Target, a DUF6504 domain-containing protein from a Bacillota bacterium: MSKRYQEPIELKLSGNRKPEAFVWRGRNYKIKDVIRHWTVNGDWWQKESRRLHAIVTAKRWSEYGQYEIVYEAKRRQWYLYRVYD

Starting antibody Fv, with heavy (H:) and light (L:) chains each numbered sequentially: VH: EVQLQESGPSLVKPSQTLSLTCSVTGDFFSRILLSWIRKFPGNKLEYMGYILFDGSTDYHPSLKSRISITRDTSKNQHYLQLSSVTTEDTATYYCANLSLFYWGEGTLVTVSA VL: DIVLTQSPATLSVTPGDSVSLSCRASQSVGRYLHWYQQKSHESPRLLIKYASTRASGIPSRFSGSGSGTDFTLSINSVETEDFGMYFCQQQYDEPVTFGGGTKLEIK

The predicted pose of the binder on its target:
């Protein structure tokens, strides 16, 4: 079961330039693993932008879960797209 | 931290092709989208175009016939080519990641005979 | 293309003055409006992202406001290090565009 979102997040990179955390609703979620990522092409007739989806595992205090984050090229912006569980 | 560094010739003759390299540090997520921007004498900034994580490009319409943005992912390098330059292409050229708001130091390219 | 019109083109002020810089978009850009500072011989430095969010390391005397078409960058009590060029930038729609800039100079 998953809950869908479309809320902006800030993706933080570590000093070795790997995903370290994302900030959602002012709260920091430390990324443990990037499980997978894939691209979704936008429909040209609807002026949709290309998107990069990634599923990460992340932890905040005692919370641990899987999150789907999406980069939208047009906005140059990461979004929280889905929370799994 | 992500670092971007432009390199290439500082002087180009009219009608030639301007060629610049941007060296990018970081993994895949730090290189998702790379843009080229130039600043003309008189401090006007012009967005030129980008290359995206899947290799696709988008160019400013005014440059579309003359511009090529490419990359070599094995070298972490991105390239700008601007053909048929004139003195009006004299500018400081920047590569930038406008998602993370990182800019290179810029390189001045002068087009003159 | 979305045109960003910055005004005034030049502000001459004394250190300690408070100023407001205007950026007006030709159509709504929502909050996808960023402000940069650029000093001579330097790369643009992000000040404000998404209309009102101060970038990391930017002093609190800088603030941004607005949405849609009218945006303001405010500098409370200008310091000598603040003189230079200021640009707004939108990334609501392609192509990305920049304003013509405001030069902040010492009176």
């Amino acid at each position: 079961m998953s809950k869908r979102y479309q809320e902006p997040i800030e993706l933080k990179l570590s000093g070795n330039r790997k995903p370290e955390a994302f900030v959602w609703r002012g709260r920091n979620y430390k990324i443990k693993d990037v499980i997978r990522h894939w691209t979704v092409n936008g429909d040209w007739w609807q002026k949709e932008s290309r998107r990069l989806h990634a599923i990460v595992t992340a932890k905040r205090w005692s919370e641990y879960g899987q999150y789907e984050i999406v980069y939208e090229a047009k906005r140059r912006q990461w979004y929280l797209y889905r929370v799994y569980d | 931290e992500v670092q971007l560094q432009e390199s290439g010739p500082s002087l180009v003759k009219p009608s030639q092709t301007l060629s610049l390299t941007c060296s990018v540090t970081g993994d895949f997520f730090s290189r998702i989208l790379l843009s080229w921007i130039r600043k003309f004498p008189g401090n006007k900034l012009e967005y030129m175009g980008y290359i995206l994580f899947d290799g696709s490009t988008d160019y400013h319409p005014s440059l579309k016939s003359r511009i090529s943005i490419t990359r070599d992912t094995s070298k972490n390098q991105h390239y700008l080519q601007l053909s048929s330059v004139t003195t009006e292409d004299t500018a400081t050229y920047y590569c930038a990641n406008l998602s993370l708001f990182y800019w290179g130091e810029g390189t001045l390219v002068t087009v003159s005979a | 293309d979305i045109v960003l019109t910055q005004s005034p083109a030049t502000l001459s002020v004394t250190p300690g003055d408070s100023v407001s810089l205007s950026c007006r978009a030709s159509q709504s850009v929502g909050r996808y409006l960023h402000w940069y500072q650029q000093k001579s011989h330097e790369s643009p430095r992000l000040l404000i992202k998404y209309a009102s969010t101060r970038a990391s390391g930017i002093p609190s005397r800088f603030s941004g406001s607005g949405s849609g078409t009218d945006f303001t960058l405010s500098i409370n009590s200008v310091e000598t290090e603040d003189f230079g060029m200021y640009f707004c930038q939108q990334q609501y729609d392609e192509p990305v565009t920049f304003g013509g800039g405001t030069k902040l100079e010492i009176k």

All structures and changes in binding described here were computed from modelled interfaces, and none was measured.

## Variant 1

H:p.Ser99Pro replaced a CDR-H3 serine that lay against target Tyr71 and Arg76 and hydrogen-bonded to the Arg76 backbone. The variant came out behind the starting design in the prediction, so that design remained the template. Proline could not be placed reliably, but its inability to donate a hydrogen bond was a plausible cause.

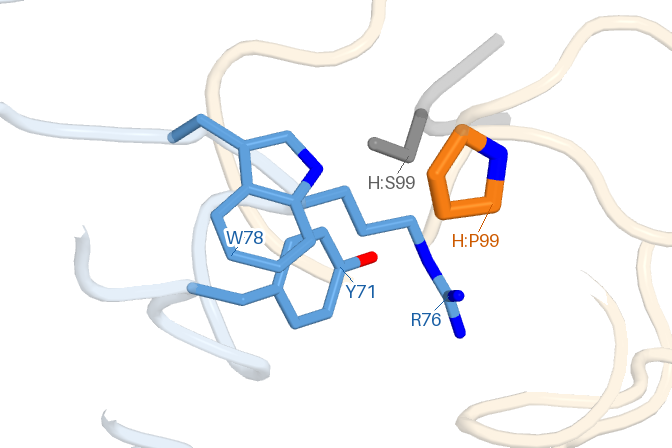
H:p.Ser99Pro beside target Tyr71, Arg76 and Trp78, with the old side chain gray, the new one orange and target residues blue. Only one of the repeated predictions is pictured each time, with dashes for its possible hydrogen bonds; only those that persist from model to model count as bonds in the text.

## Variant 2

H:p.Tyr50Trp enlarged a CDR-H2 aromatic that rested on target Arg76. Predicted binding was essentially unchanged, and the template was kept. The tryptophan's position was uncertain, though the site seemed to tolerate either ring.

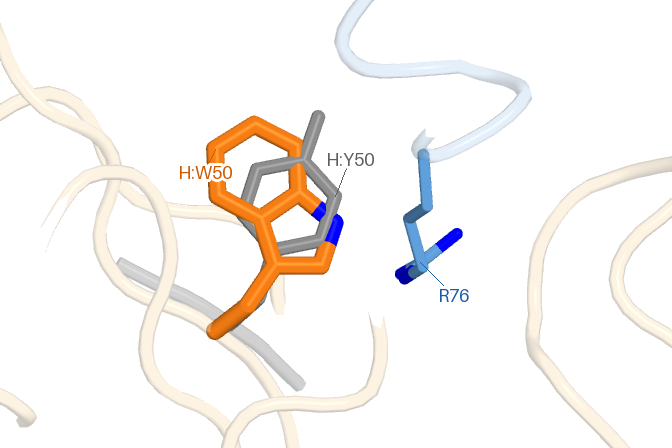
H:p.Tyr50Trp beside target Arg76.

## Variant 3

H:p.Leu100Ile + L:p.Tyr92Lys + L:p.Val96Leu altered both CDR3 loops. H:Leu100 had touched target Leu13, L:Tyr92 had met target Arg75 through packing and a backbone hydrogen bond, and L:Val96 had grazed target Arg76. The set was predicted to diminish binding and was dropped. No dependable structure emerged, though lysine beside Arg75 may have caused charge repulsion.

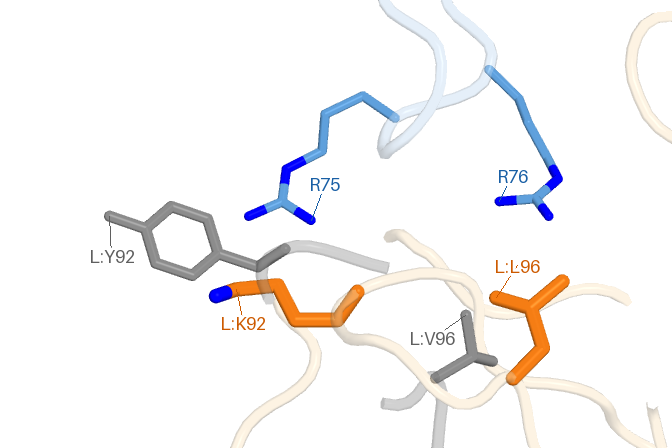
L:p.Tyr92Lys + L:p.Val96Leu near target Arg75 and Arg76.

## Variant 4

In H:p.Phe28Asn + H:p.Leu33Phe + L:p.Tyr92Phe, the CDR-H1 residue H:Phe28 had covered target His37 and Leu52, while H:Leu33 had touched target Tyr71, Ala73 and Arg76. L:Tyr92 had adjoined target Arg75. The variant fell behind in the prediction, leaving the template in place. Its contacts were unresolved; lost aromatic packing or crowding at H:33 could have contributed.

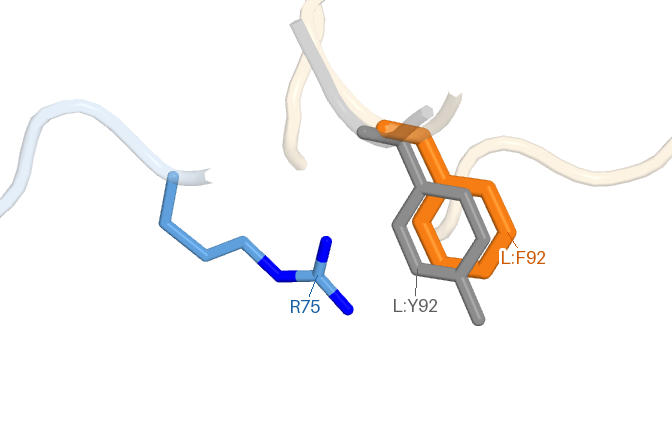
L:p.Tyr92Phe near target Arg75, overlaid on the template's pose.

## Variant 5

H:p.Ile32Val + H:p.Tyr50Trp + H:p.Leu100His changed each heavy-chain CDR. H:Ile32 had sat against target Leu52, Tyr71 and Trp78, H:Tyr50 against target Arg76, and H:Leu100 against target Leu13. This combination came out ahead in the prediction and became the template.

H:Val32 kept the same partners, and H:Trp50 only brushed Arg76. H:His100 stayed on Leu13 and added a hydrogen bond to the backbone of target Leu11. Elsewhere, H:Asp27 traded packing against target Lys18 for hydrogen bonding to target Ser14, and L:Gln91 lost its bond to target Arg75. Since the tryptophan alone had been neutral, histidine's ability to both pack and hydrogen-bond was an attractive explanation, although it was not isolated.

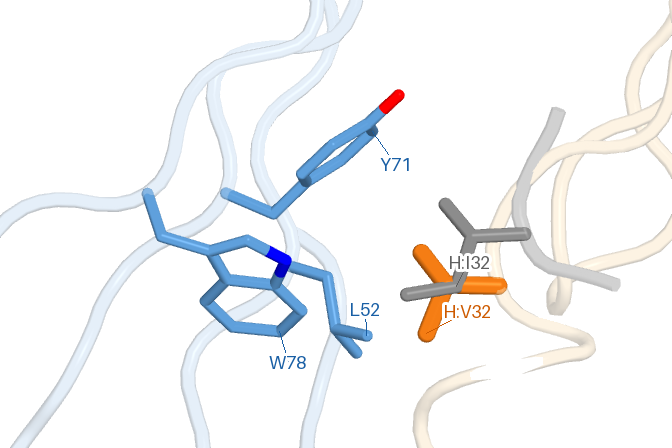
H:p.Ile32Val among target Leu52, Tyr71 and Trp78.

## Variant 6

H:p.Phe29Pro + H:p.Ser30Ile + H:p.Leu52Phe came next. H:Phe29 had nestled among target Leu11, Pro19, Val34, Ile69 and Trp78, H:Ser30 had skimmed target Leu13, and H:Leu52 had touched target Arg50 and Tyr71. The mutations were predicted to diminish binding sharply and were discarded. Without a trustworthy structure, removal of the ring from its hydrophobic pocket was only the leading suspect.

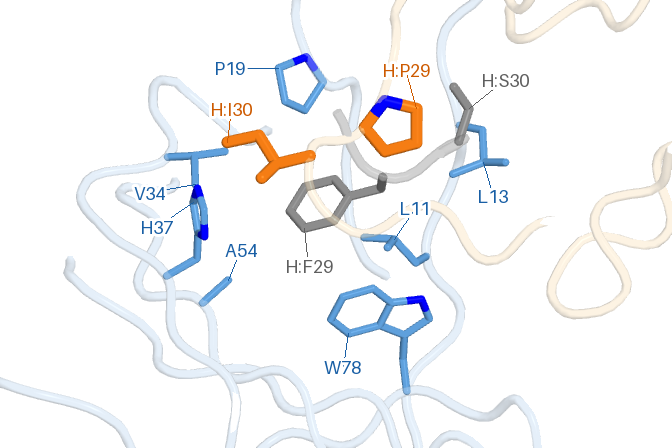
H:p.Phe29Pro + H:p.Ser30Ile on the template's pose, with target Leu11, Leu13, Pro19, Val34 and Trp78.

## Variant 7

H:p.Leu33Asn + H:p.His100Leu + L:p.Glu94Trp replaced a leucine on target Tyr71 and Ala73, the histidine bonded to target Leu11, and a CDR-L3 glutamate salt-bridged to target Arg76. The prediction put the variant far behind the template, which stood. The new side chains could not be located with confidence, but neither the histidine's hydrogen bond nor the salt bridge was chemically possible any longer, which probably mattered.

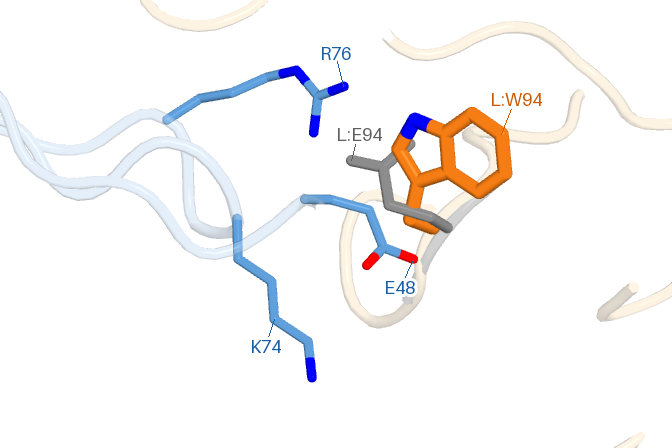
L:p.Glu94Trp on the template's pose, near target Glu48, Lys74 and Arg76.

## Variant 8

Before H:p.Gly26Ser + H:p.Phe29Leu + L:p.Asp93Glu, the glycine had lightly touched the target's Ser14 to Arg17 loop, the phenylalanine had filled the pocket by target Trp78, and the aspartate had paired with target Lys74. Predicted binding was greatly diminished, and nothing was carried forward. The geometry was unclear. As glutamate preserved the charge, an underfilled pocket or lost glycine flexibility seemed likelier causes.

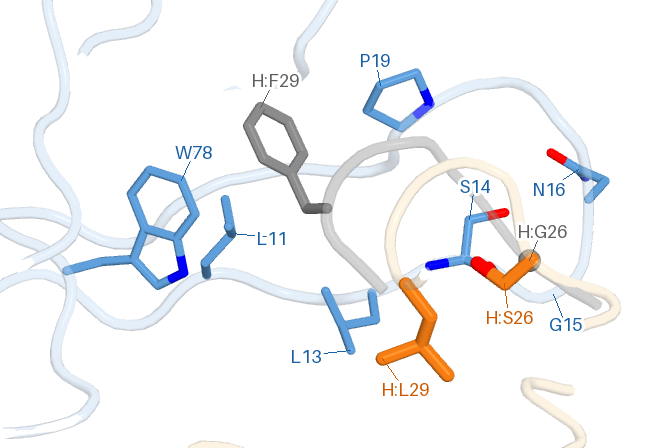
H:p.Gly26Ser + H:p.Phe29Leu on the template's pose, near target Ser14, Gly15, Asn16, Pro19 and Trp78.

## Variant 9

H:p.Leu33Phe + H:p.Trp50Tyr + H:p.His100Leu enlarged the residue on target Tyr71 and Ala73, and reverted both the tryptophan near target Arg76 and the histidine at target Leu11 and Leu13. It came out behind in the prediction and was set aside. No reliable contacts were available. Given the earlier tolerance at H:50, bulk at H:33 or the missing histidine bond was more probably responsible.

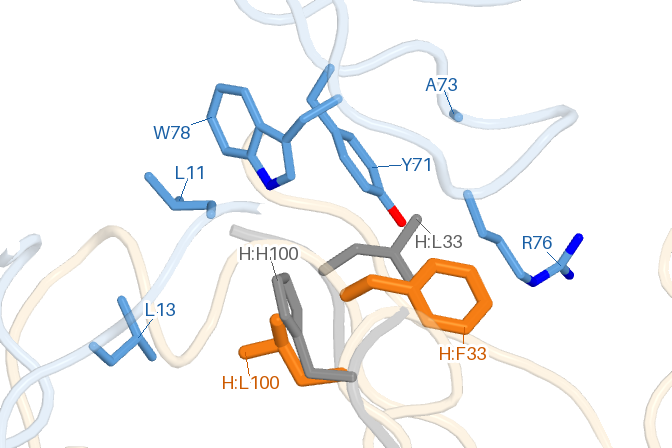
H:p.Leu33Phe + H:p.His100Leu with target Leu11, Leu13, Tyr71, Ala73 and Arg76.

## Variant 10

H:p.Ser56Arg + L:p.Tyr32Glu + L:p.Tyr50His exchanged a CDR-H2 serine hydrogen-bonded to target Arg50, a CDR-L1 tyrosine lying on target Arg75, and a CDR-L2 tyrosine just reaching target Gln77. The template stayed, as the variant trailed far behind in the prediction. Its arrangement was undetermined, but an arginine facing Arg50 may have been repelled, and losing the ring on Arg75 may have added to the cost.

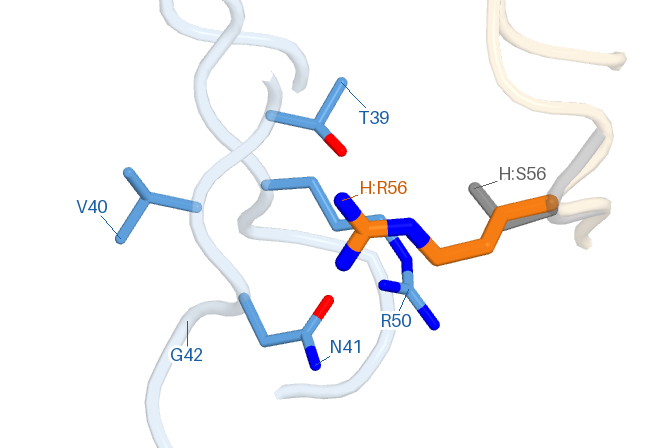
H:p.Ser56Arg on the template's pose, near target Thr39, Asn41 and Arg50.

## Variant 11

H:p.Ser99Ala removed the hydroxyl from a serine that, in this template, hydrogen-bonded to target Tyr71 and also touched target Arg76. This mutation alone was predicted to diminish binding severely and was not kept. Although alanine's placement was uncertain, the result agreed with the proline variant in suggesting that the site needed a hydrogen-bonding group as well as a compact side chain.

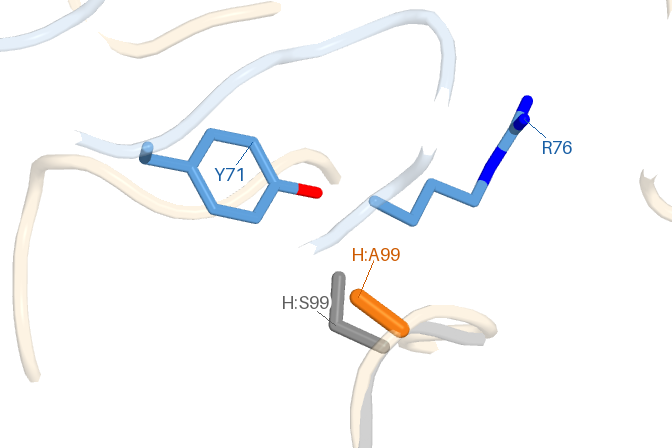
H:p.Ser99Ala on the template's pose, beside target Tyr71 and Arg76.

## Variant 12

H:p.Asp54Ser + H:p.Ser56Tyr + H:p.His100Val changed several polar residues. H:Asp54 had hydrogen-bonded to target Thr39 and salt-bridged to target Arg50, H:Ser56 had bonded to that same arginine, and H:His100 to target Leu11. The variant landed far behind in the prediction and was dropped. Disruption of these bonds was a reasonable inference, though no firm structure showed which mattered.

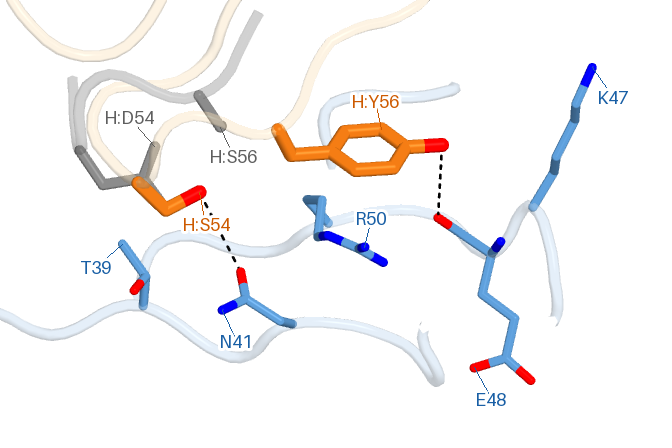
H:p.Asp54Ser + H:p.Ser56Tyr near target Thr39, Asn41 and Arg50.

## Variant 13

H:p.Phe28Gly deleted the side chain covering target His37 and Leu52. Binding was predicted to diminish steeply, so the template was retained. The altered loop could not be modelled with confidence. Glycine probably gave up the ring's packing and may also have loosened CDR-H1; lost packing would fit the earlier variant with asparagine here too.

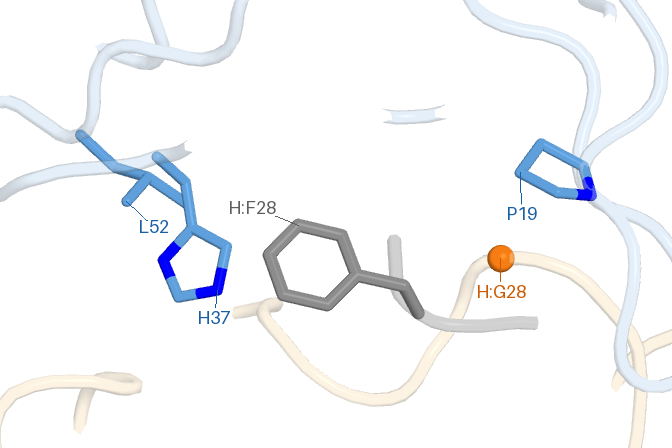
H:p.Phe28Gly on the template's pose, with target Pro19, His37 and Leu52.

## Variant 14

H:p.Leu98Gly + H:p.His100Leu + L:p.Tyr92Asp replaced a CDR-H3 leucine at the fringe of target Arg76, the histidine at target Leu11 and Leu13, and the tyrosine on target Arg75. In the prediction it came out far behind, and it was discarded. No secure contacts explained this. A floppier CDR-H3 lacking its histidine might have outweighed any attraction between aspartate and Arg75.

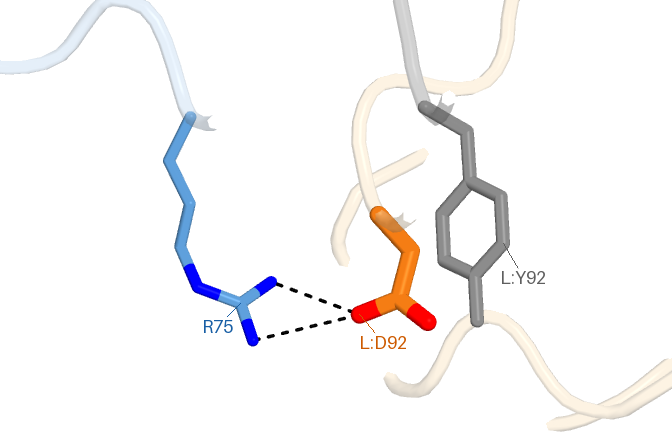
L:p.Tyr92Asp beside target Arg75.

## Variant 15

H:p.Leu33Ile moved the branch point of a side chain that had rested on target Tyr71 and Ala73. It was predicted to boost binding greatly, and the variant became the template.

H:Ile33 kept Tyr71 and touched target Arg76 instead of Ala73. Nearby, H:Leu52 shifted from target Tyr71 to Ala73, H:Phe53 left target His37 for Arg50 and Arg51, and H:Asp54 stopped packing against target Thr39. The gain belonged to this one mutation and perhaps reflected a better fit of the neighbouring CDR-H2, though the contacts did not readily explain its size.

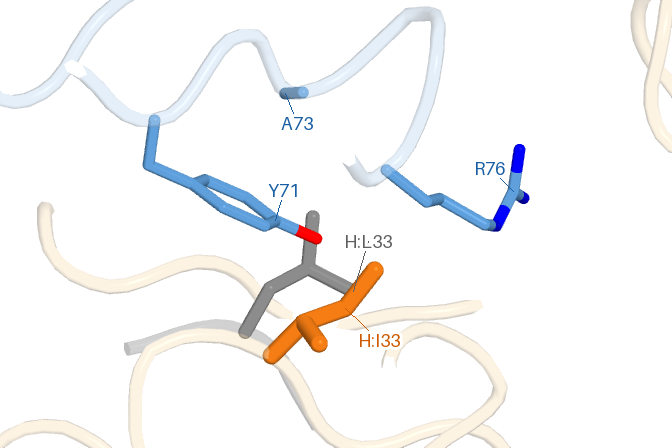
H:p.Leu33Ile among target Tyr71, Ala73 and Arg76.

## Variant 16

H:p.Ile33Glu + H:p.Asp54Asn + L:p.Tyr92Leu replaced the isoleucine on target Tyr71 and Arg76, the aspartate paired with target Arg50, and the tyrosine on target Arg75. The prediction placed this variant ahead, and it took over as the template.

H:Glu33 formed a salt bridge with Arg76, H:Asn54 hydrogen-bonded to target Asn41, and L:Leu92 retained the backbone bond to Arg75 without the packing. Salt bridges also appeared from H:Asp58 to target Arg50 and from L:Lys49 to target Glu10, while H:Ser99 lost a bond to the Arg76 backbone. Added charge pairing at Arg76, with Arg50 still partnered, plausibly helped, but no single mutation could be credited.

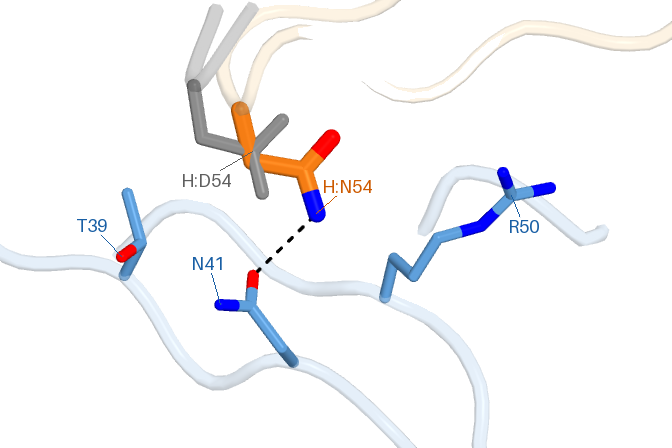
H:p.Asp54Asn near target Thr39, Asn41 and Arg50.

## Variant 17

H:p.Phe29Leu + H:p.Asn54His + H:p.Leu98Met followed. H:Phe29 had contacted target Pro19, Val34, His37, Leu52, Ala54 and Trp78, H:Asn54 had bonded to target Asn41, and H:Leu98 had scarcely reached target Arg76. Together they were predicted to diminish binding heavily, and the template was unchanged.

H:Leu29 reached only Pro19 and Trp78. H:His54 hydrogen-bonded to target Arg50 in place of Asn41, and H:Met98 settled against Arg76. These new contacts apparently failed to offset a partly emptied pocket, consistent with the other variants lacking H:Phe29.

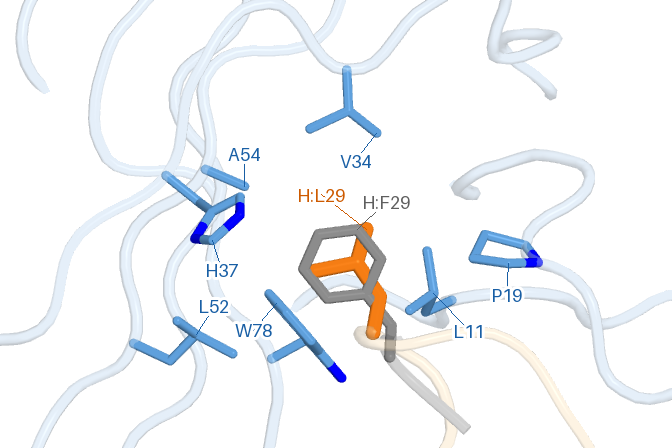
H:p.Phe29Leu among target Pro19, Val34, His37, Leu52, Ala54 and Trp78.

## Variant 18

H:p.Leu52Gly + H:p.Ser99Gly + L:p.Leu92Phe changed a leucine on target Arg50 and Ala73, the serine bonded to target Tyr71, and the leucine whose backbone held target Arg75. The variant came out far behind in the prediction and was not adopted. Its structure was uncertain, but losing the serine hydroxyl had already been costly alone, and lost packing at H:52 may have compounded it.

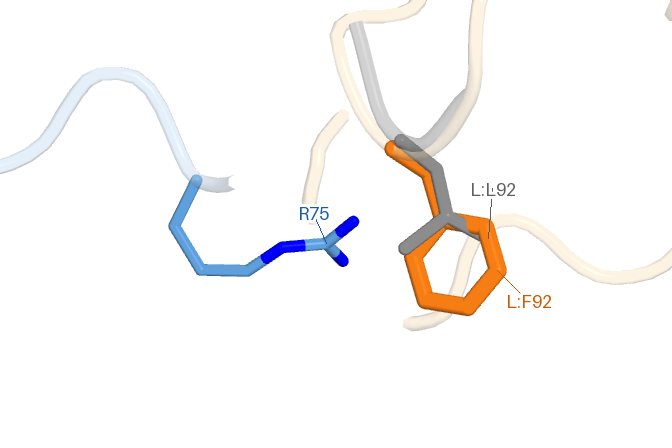
L:p.Leu92Phe on the template's pose, beside target Arg75.

## Final design and what the predictions favored

Variant 16 was the best overall, far ahead of the start in predicted binding. It carried H:p.Ile32Val + H:p.Leu33Glu + H:p.Tyr50Trp + H:p.Asp54Asn + H:p.Leu100His + L:p.Tyr92Leu, and its interface was modelled with confidence.

Final sequences: VH: EVQLQESGPSLVKPSQTLSLTCSVTGDFFSRVELSWIRKFPGNKLEYMGWILFNGSTDYHPSLKSRISITRDTSKNQHYLQLSSVTTEDTATYYCANLSHFYWGEGTLVTVSA VL: DIVLTQSPATLSVTPGDSVSLSCRASQSVGRYLHWYQQKSHESPRLLIKYASTRASGIPSRFSGSGSGTDFTLSINSVETEDFGMYFCQQQLDEPVTFGGGTKLEIK

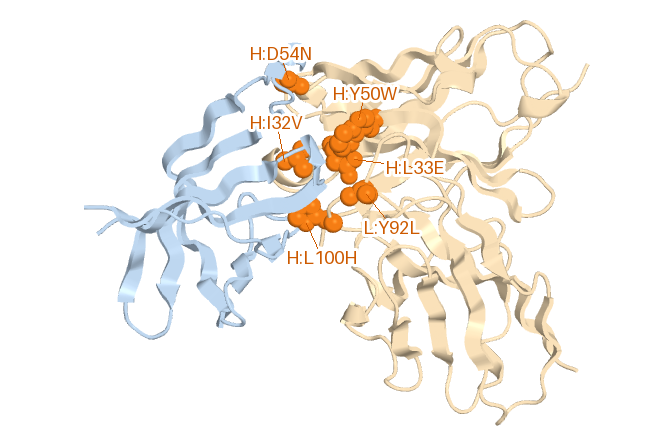
The whole final complex, with the target pale blue, the binder pale orange and side chains differing from the start as orange spheres.

The predictions favored aromatic anchors in CDR-H1: H:Phe28 over target His37 and Leu52, and H:Phe29 in the pocket lined by target Pro19, Val34, Ala54 and Trp78. In CDR-H3 they favored hydrogen-bonding side chains, with H:Ser99 at target Tyr71 and H:His100 at the target Leu11 backbone. Single mutations supported H:Phe28 and H:Ser99, whereas the evidence for the other two came from combinations.

The target's basic residues were best met with acidic and polar partners: H:Glu33 and L:Glu94 at target Arg76, and H:Ser56 and H:Asp58 at target Arg50. Shape also appeared to count at H:33, where isoleucine far outdid leucine and variants carrying phenylalanine or asparagine fell behind. H:50 accepted tyrosine or tryptophan, and L:92 kept its backbone bond to target Arg75 as either tyrosine or leucine.

The predictions argued against shrinking either phenylalanine anchor, removing the H:Ser99 hydroxyl or making H:100 aliphatic. More tentatively, they disfavored new glycines in the contact loops and positive charges beside target Arg50 or Arg75.